# Nanobody variants against a LAGLIDADG homing endonuclease domain-containing protein

A helical glutamate, ringed by hydrogen bonds from the nanobody's CDR2, was the most distinctive residue of this site on a LAGLIDADG homing endonuclease domain-containing protein. Every structure and binding outcome here came from computation, and none was measured.

Target sequence: MITEADREDVIWLAGLLEGEGTFDLHRGKYPRVRVAMCDRDVVGRAATLFGSTIRLTLKPAPFQATWHAEISGARAVEIMTAVLPHMGARRSAKIAEVLGRAAMRKETRGSIPGPRLTRPPGLLHSSK

Starting nanobody: QVQLQESGGGLVQPGGSLRLSCAASGFSFLFTILSWVRQAPGEGREWVSGITMLGTSKDYADSVKGRFTIARDNVKNTLYLLMDSLKSDDTAVYYCAKLAPGRNGWGLGNFDSWGQGTQVTVSS

Predicted structure:
């Protein structure tokens, strides 16, 4: 269960990813969701929901520069889980494949690899 | 405007329990990785626990593992910390914090917004 405002964001993101998203495994291991478009505002909104930054890839004329947003690991799994009920058949199958491969690796390795979430370096120094 | 407001602190005897709450607004709560951080008197801030969007991954500092439980309610936009078996060393101001976009890990510099804190005092 989620708020209506958060549901609106999930549905918007699902629609974007249906048309423009890529679901795969980063380095063959880490679930990843990516979007790349010339429209900075659209990619920026996706990046906000991913919890990522955006990156610009410059291209020689006459090609337009492309903005990118991506996220990998545990956060990508949760984003895929959230959007899955709203995806069409092709993208649902791809997401299920990616999540299934990640679950198999978790069973053989004990956990899905992701960002380090312990041992904050700021225990010794804080700017707050 | 991002707002994080902690509550539920208080005075408790050793071995006691408390539940902290953090009411959140002004950002997409579902899509945000959240954490509890504490600061004991005269010390720097110490990361306590963190939780991902759907709660499928939860992490704890070694000093609280097995005694504290982090949880989130994505309907009420509220983060919780259930504290059991409290010790005098748990005395601190407890802060709710959100992870900045693009950051990995629980380093204190990775949080871009903080609440004002709630005091937990464990004494006999």
């Amino acid at each position: 269960m989620i708020t209506e405002a958060d549901r609106e964001d999930v549905i918007w993101l699902a629609g974007l990813l249906e048309g423009e998203g890529t679901f795969d495994l980063h380095r063959g291991k880490y679930p990843r969701v990516r979007v790349a478009m010339c429209d900075r505002d659209v990619v920026g909104r996706a990046a906000t929901l991913f919890g990522s930054t955006i990156r610009l890839t410059l291209k020689p004329a006459p090609f337009q520069a492309t903005w990118h947003a991506e996220i990998s690991g545990a956060r990508a799994v949760e984003i895929m889980t959230a959007v899955l009920p709203h995806m069409g058949a092709r993208r649902s199958a791809k997401i299920a494949e990616v999540l299934g491969r990640a679950a198999m690796r978790k069973e053989t390795r004990g956990s899905i690899p992701g960002p380090r979430l312990t041992r904050p370096p700021g225990l010794l120094h804080s700017s707050k | 405007q991002v707002q994080l407001q902690e509550s539920g602190g208080g005075l408790v005897q050793p071995g006691g329990s408390l539940r902290l709450s953090c009411a959140a607004s002004g950002f997409s709560f579902l899509f945000t990785i959240l954490s509890w951080v504490r600061q004991a008197p005269g010390e720097g801030r110490e990361w306590v626990s963190g939780i991902t969007m759907l709660g499928t991954s939860k992490d704890y500092a070694d000093s609280v593992k097995g005694r504290f439980t982090i949880a989130r309610d994505n309907v009420k936009n509220t983060l919780y910390l259930l504290m059991d078996s409290l010790k005098s060393d748990d005395t601190a101001v407890y802060y709710c914090a959100k992870l900045a976009p693009g950051r990995n890990g629980w380093g204190l510099g990775n949080f871009d917004s903080w609440g004002q804190g709630t005091q937990v005092t464990v004494s006999s």

The glutamate was target Glu78. In the starting model, CDR1 lay against the target's N-terminal region and a nearby hydrophobic patch, while CDR3 reached the target loops around Gly51 and Leu117. Each step made one mutation in the running best and was compared with it.

## Step 1: N104Q

Asn104 in CDR3, which rested against target Pro115, was lengthened to glutamine. The mutation was predicted to diminish binding and was dropped. The variant had no reliable pose, but the extra methylene may have carried the amide too far for this loop.

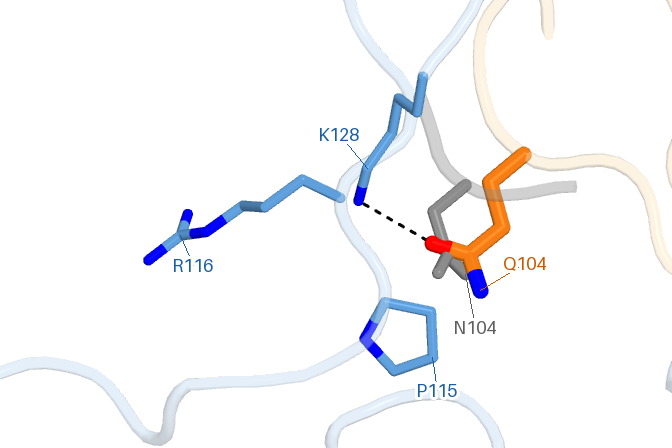
N104Q, with the old side chain in gray, the new one in orange, and target Pro115, Arg116 and Lys128 in blue. These views use one predicted model apiece and draw its polar contacts as dashes; the text counts only contacts that most of the models share.

## Step 2: F31W

Tryptophan replaced CDR1 Phe31, which nestled among target Asp9, Val10, Leu13, Leu49 and Ile79. Computed binding went down, so phenylalanine stayed. The new contacts were uncertain, though a pocket enclosed by helices plausibly lacked room for the larger indole.

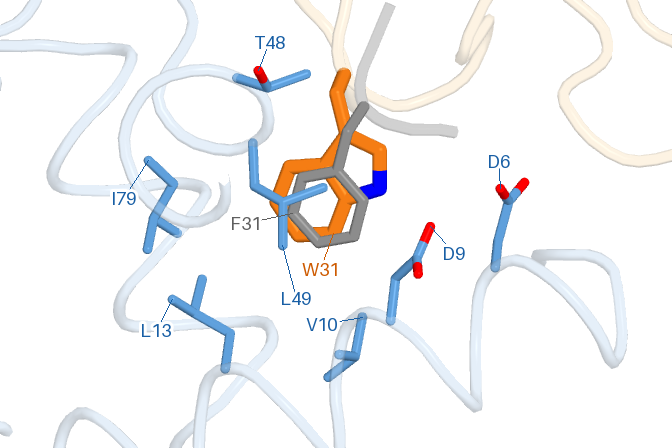
F31W among target Asp9, Val10, Leu13, Leu49 and Ile79.

## Step 3: L30I

CDR1 Leu30 touched target Ile2 and Asp6, and its backbone hydrogen-bonded to Asp6. Changing it to isoleucine was computed to be unfavorable, and leucine was retained. No dependable pose emerged. Since the two residues are isomers, the likely problem was shape, with isoleucine branching closer to the backbone.

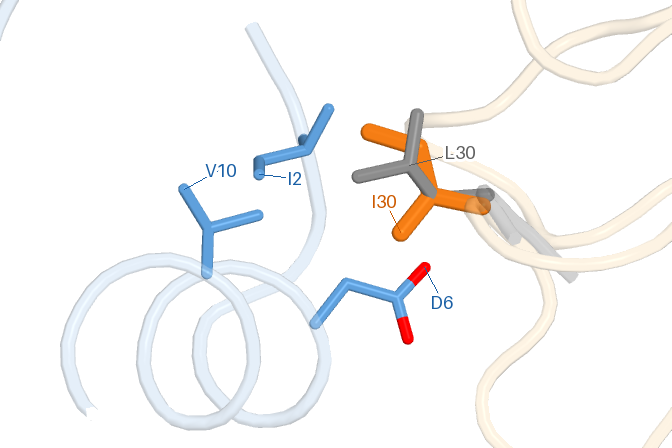
L30I beside target Ile2, Asp6 and Val10.

## Step 4: L54R

Arginine took the place of CDR2 Leu54, which lay against target Glu78 and Thr81 and made a backbone hydrogen bond to Glu78. The variant was expected to be a weaker binder and was set aside. Its placement was unclear, but any attraction to the glutamate apparently failed to make up for leucine's compact, nonpolar packing.

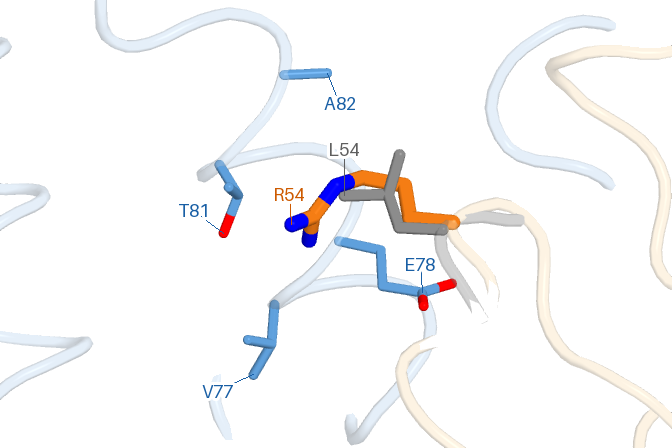
L54R laid onto the earlier design's pose, with target Val77, Glu78, Thr81 and Ala82.

## Step 5: L108R

Leu108 in CDR3 had no consistent contact with the target. Mutating it to arginine was predicted to be deleterious, leaving the running best unchanged. The complex could not be modelled with confidence, and the contacts did not explain the loss.

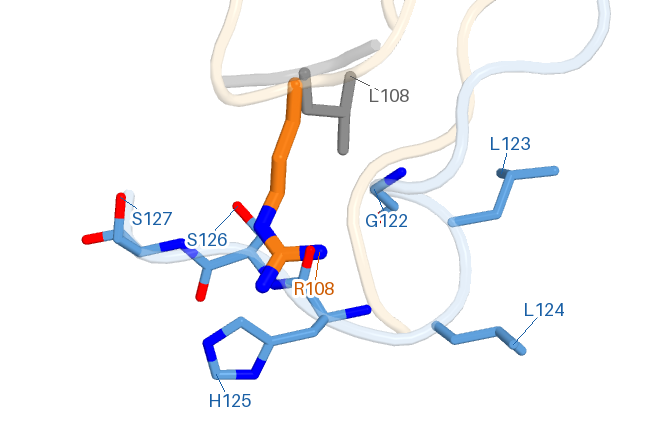
L108R superimposed on the earlier design's pose, with target residues Gly122 through Ser127.

## Step 6: T56R

CDR2 Thr56 leaned on target Glu78 and hydrogen-bonded to it through both backbone and side chain. With arginine there, computed binding went down, and threonine was kept. The resulting geometry was uncertain, but a long, flexible cation was probably a poor substitute for a hydroxyl held right beside the carboxylate.

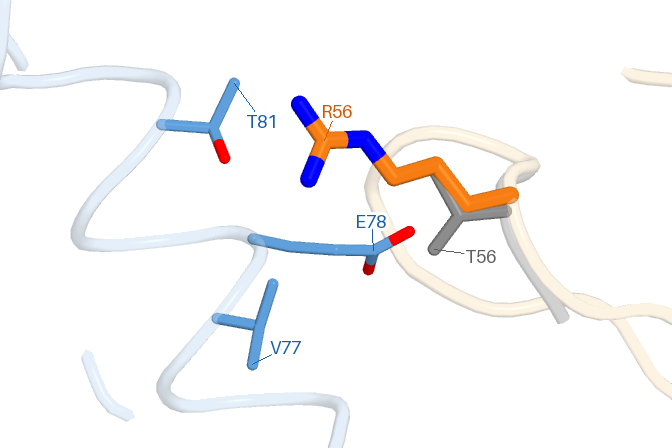
T56R overlaid on the earlier design's pose, with target Val77, Glu78 and Thr81.

## Step 7: W106F

Trp106 in CDR3, in contact with target Leu117, was reduced to phenylalanine. This was predicted to diminish binding and was not carried forward. Although no trustworthy pose was available, the smaller ring may have covered too little of the target loop.

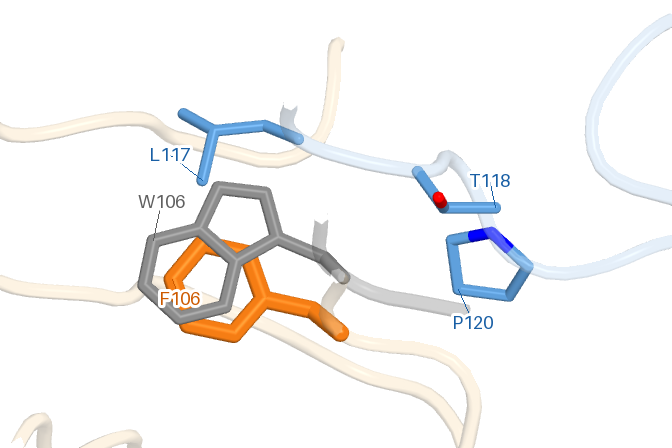
W106F near target Leu117, Thr118 and Pro120.

## Step 8: N104D

Binder Asn104, still resting against target Pro115, became aspartate. The mutation was predicted to boost binding, and this variant became the running best. Asp104 hydrogen-bonded to the backbone of target Arg116. Aspartate keeps asparagine's length, unlike glutamine, and its carboxylate is a stronger acceptor, which probably suited the loop's backbone NH groups.

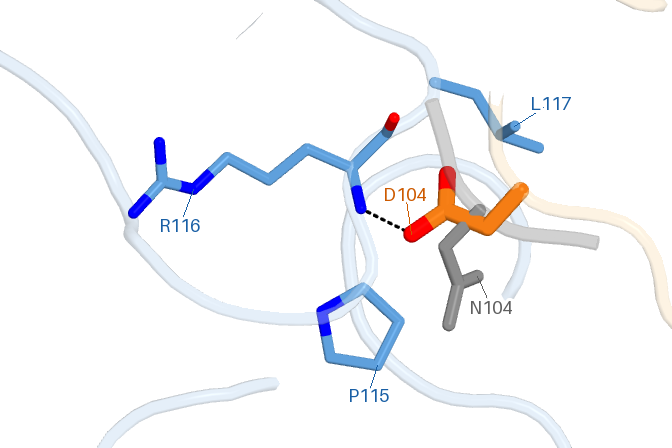
N104D alongside target Pro115, Arg116 and Leu117.

## Step 9: I33V

In the new running best, CDR1 Ile33 touched target Arg75 and Leu117. Trimming it to valine was computed to be favorable, making N104D+I33V the running best. Val33 kept both contacts, and binder Arg103 gained a backbone hydrogen bond to target Arg75. Removing one carbon may have let CDR3 settle closer to the helix.

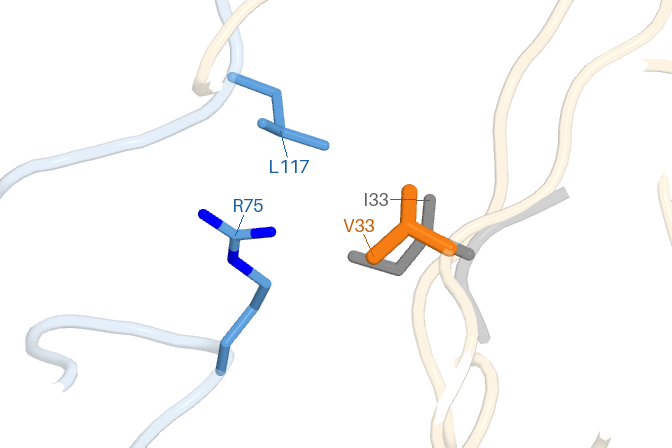
I33V with target Arg75 and Leu117.

## Step 10: D104E

By now, binder Asp104 lay against target Arg116 and Leu117 and hydrogen-bonded to the backbone of both. Extending it to glutamate was predicted to be strongly deleterious, so aspartate remained. The variant could not be placed reliably. Glutamate preserved the charge but shared glutamine's extra methylene, suggesting that this position needed a short side chain.

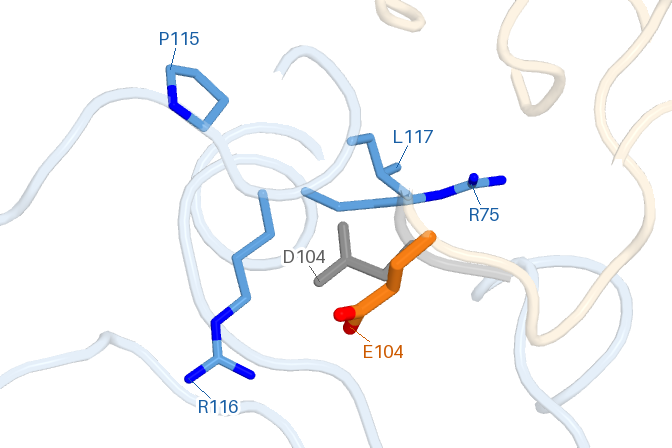
D104E near target Arg75, Pro115, Arg116 and Leu117.

## Step 11: D59S

Serine replaced CDR2 Asp59, which sat against target Arg119. Computed binding went down sharply, and the mutation was discarded. Ser59 made no lasting contact with the target. Shorter and uncharged, it presumably lost both the reach and the electrostatic attraction that aspartate offered the arginine.

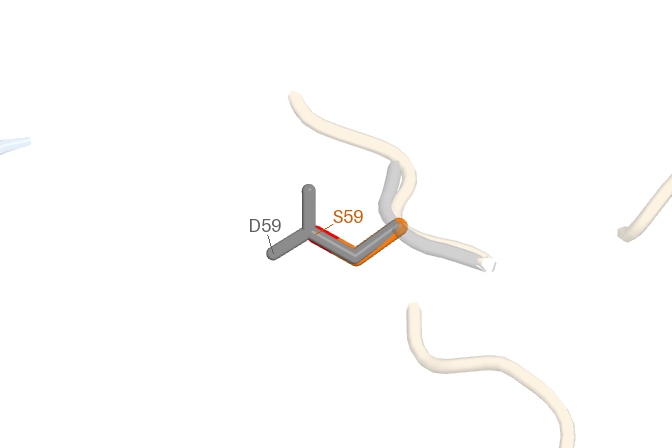
D59S with the old binder laid onto the new pose and no target residue close enough to draw.

## Step 12: T52V

CDR2 Thr52, a hydrogen-bond partner of target Glu78, was changed to valine. The result was expected to be a much weaker binder, and the running best stood. Its contacts could not be assigned. Valine has nearly the same shape as threonine, with a methyl in place of the hydroxyl, so the missing hydrogen bond was the likeliest cause.

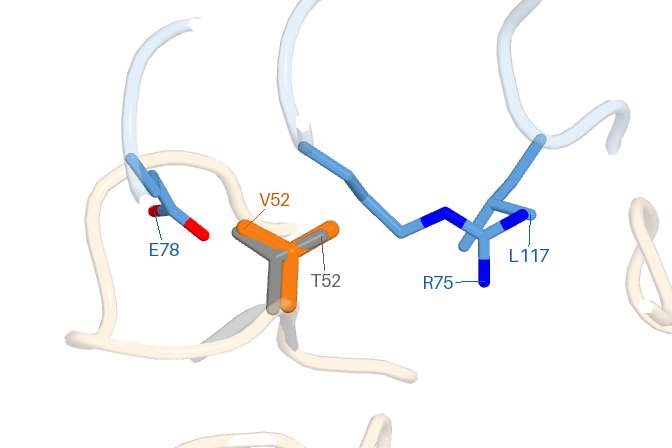
T52V laid onto the earlier design's pose, with target Arg75, Glu78 and Leu117.

## Step 13: S57M

Ser57 in CDR2 only grazed target Ala74 and Glu78. Methionine at this position was predicted to be beneficial and joined the running best. Met57 packed against target Ala74, Arg116 and Leu117. Elsewhere, binder Asp59 gained a salt bridge with target Arg119, while binder Asp104 stopped packing against target Arg116. The flexible, nonpolar side chain probably filled space between the target's helix and loop.

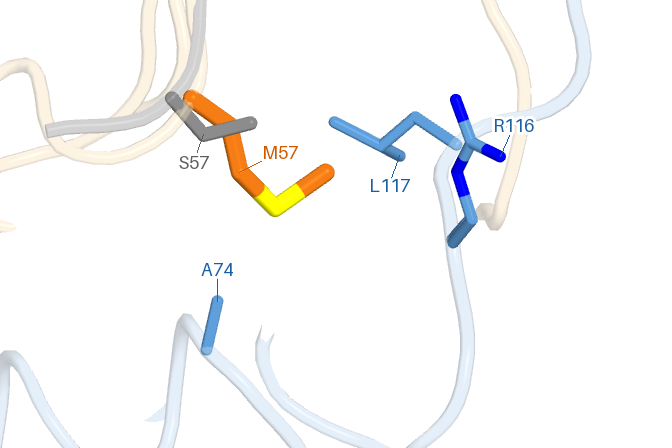
S57M beside target Ala74, Arg116 and Leu117.

## Step 14: G105Y

CDR3 Gly105, in marginal contact with target Leu117 and Thr118, became tyrosine. The mutation was computed to be highly unfavorable and was left behind. Tyr105 reached target Thr118 and Pro120, but binder Trp47 and Trp106 both lost contact with that proline. The added ring appeared to displace packing more valuable than its own.

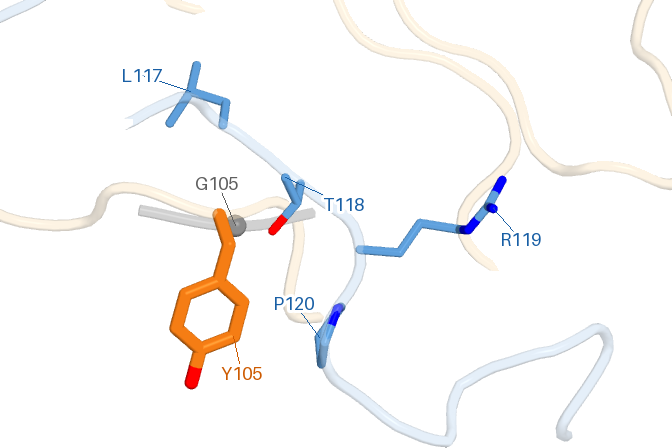
G105Y with target Leu117, Thr118, Arg119 and Pro120.

## Step 15: L99F

Phenylalanine replaced CDR3 Leu99, which lightly brushed target Arg75 and Leu117. This was predicted to diminish binding greatly, so leucine stayed. Phe99 found no stable target contact, and the pose shifted: binder Trp47 lost target Arg119 and Pro120, and binder Met57 lost target Arg116. The rigid ring may have crowded the neighboring binder loops.

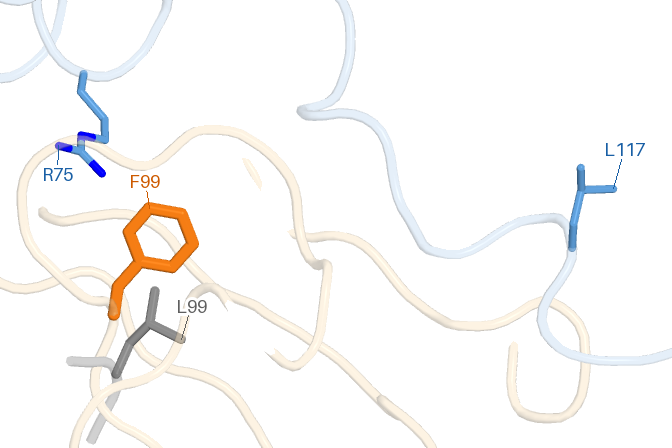
L99F near target Arg75 and Leu117.

## I33V+S57M+N104D

The best design overall carried I33V+S57M+N104D. It was expected to be a far stronger binder than the start, and its interface was modelled with confidence.

Final nanobody: QVQLQESGGGLVQPGGSLRLSCAASGFSFLFTVLSWVRQAPGEGREWVSGITMLGTMKDYADSVKGRFTIARDNVKNTLYLLMDSLKSDDTAVYYCAKLAPGRDGWGLGNFDSWGQGTQVTVSS

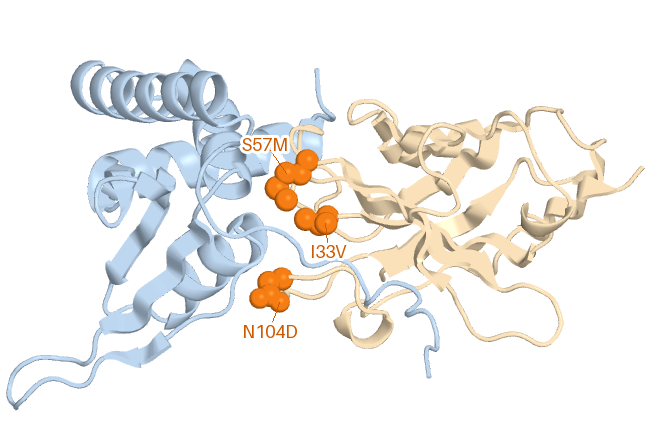
The whole final complex, with the target in pale blue, the binder in pale orange and the side chains of I33V+S57M+N104D as orange spheres.

## What the predictions favored

Around target Glu78, the predictions favored short, neutral hydrogen-bond donors: the hydroxyls of binder Thr52 and Thr56, supported by the backbone from Met53 through Thr56. Nonpolar Leu54 and Met57 supplied the adjacent packing. In CDR1, the preferred side chains were leucine at 30, phenylalanine in the hydrophobic pocket at 31, and the smaller valine over isoleucine at 33.

Along the target loop from Arg116 to Pro120, the models favored binder Asp59 opposite target Arg119, a short carboxylate at binder position 104, and the broad rings of binder Trp47 and Trp106 against target Pro120. Asp104's exact role was less certain, since the final model showed it bonding through its backbone to target Thr118.

The predictions argued against added bulk at binder positions 31, 99, 104 and 105, arginine at 54, 56 or 108, and a smaller ring at 106. They also strongly disfavored giving up the hydroxyl at 52 or the carboxylate at 59.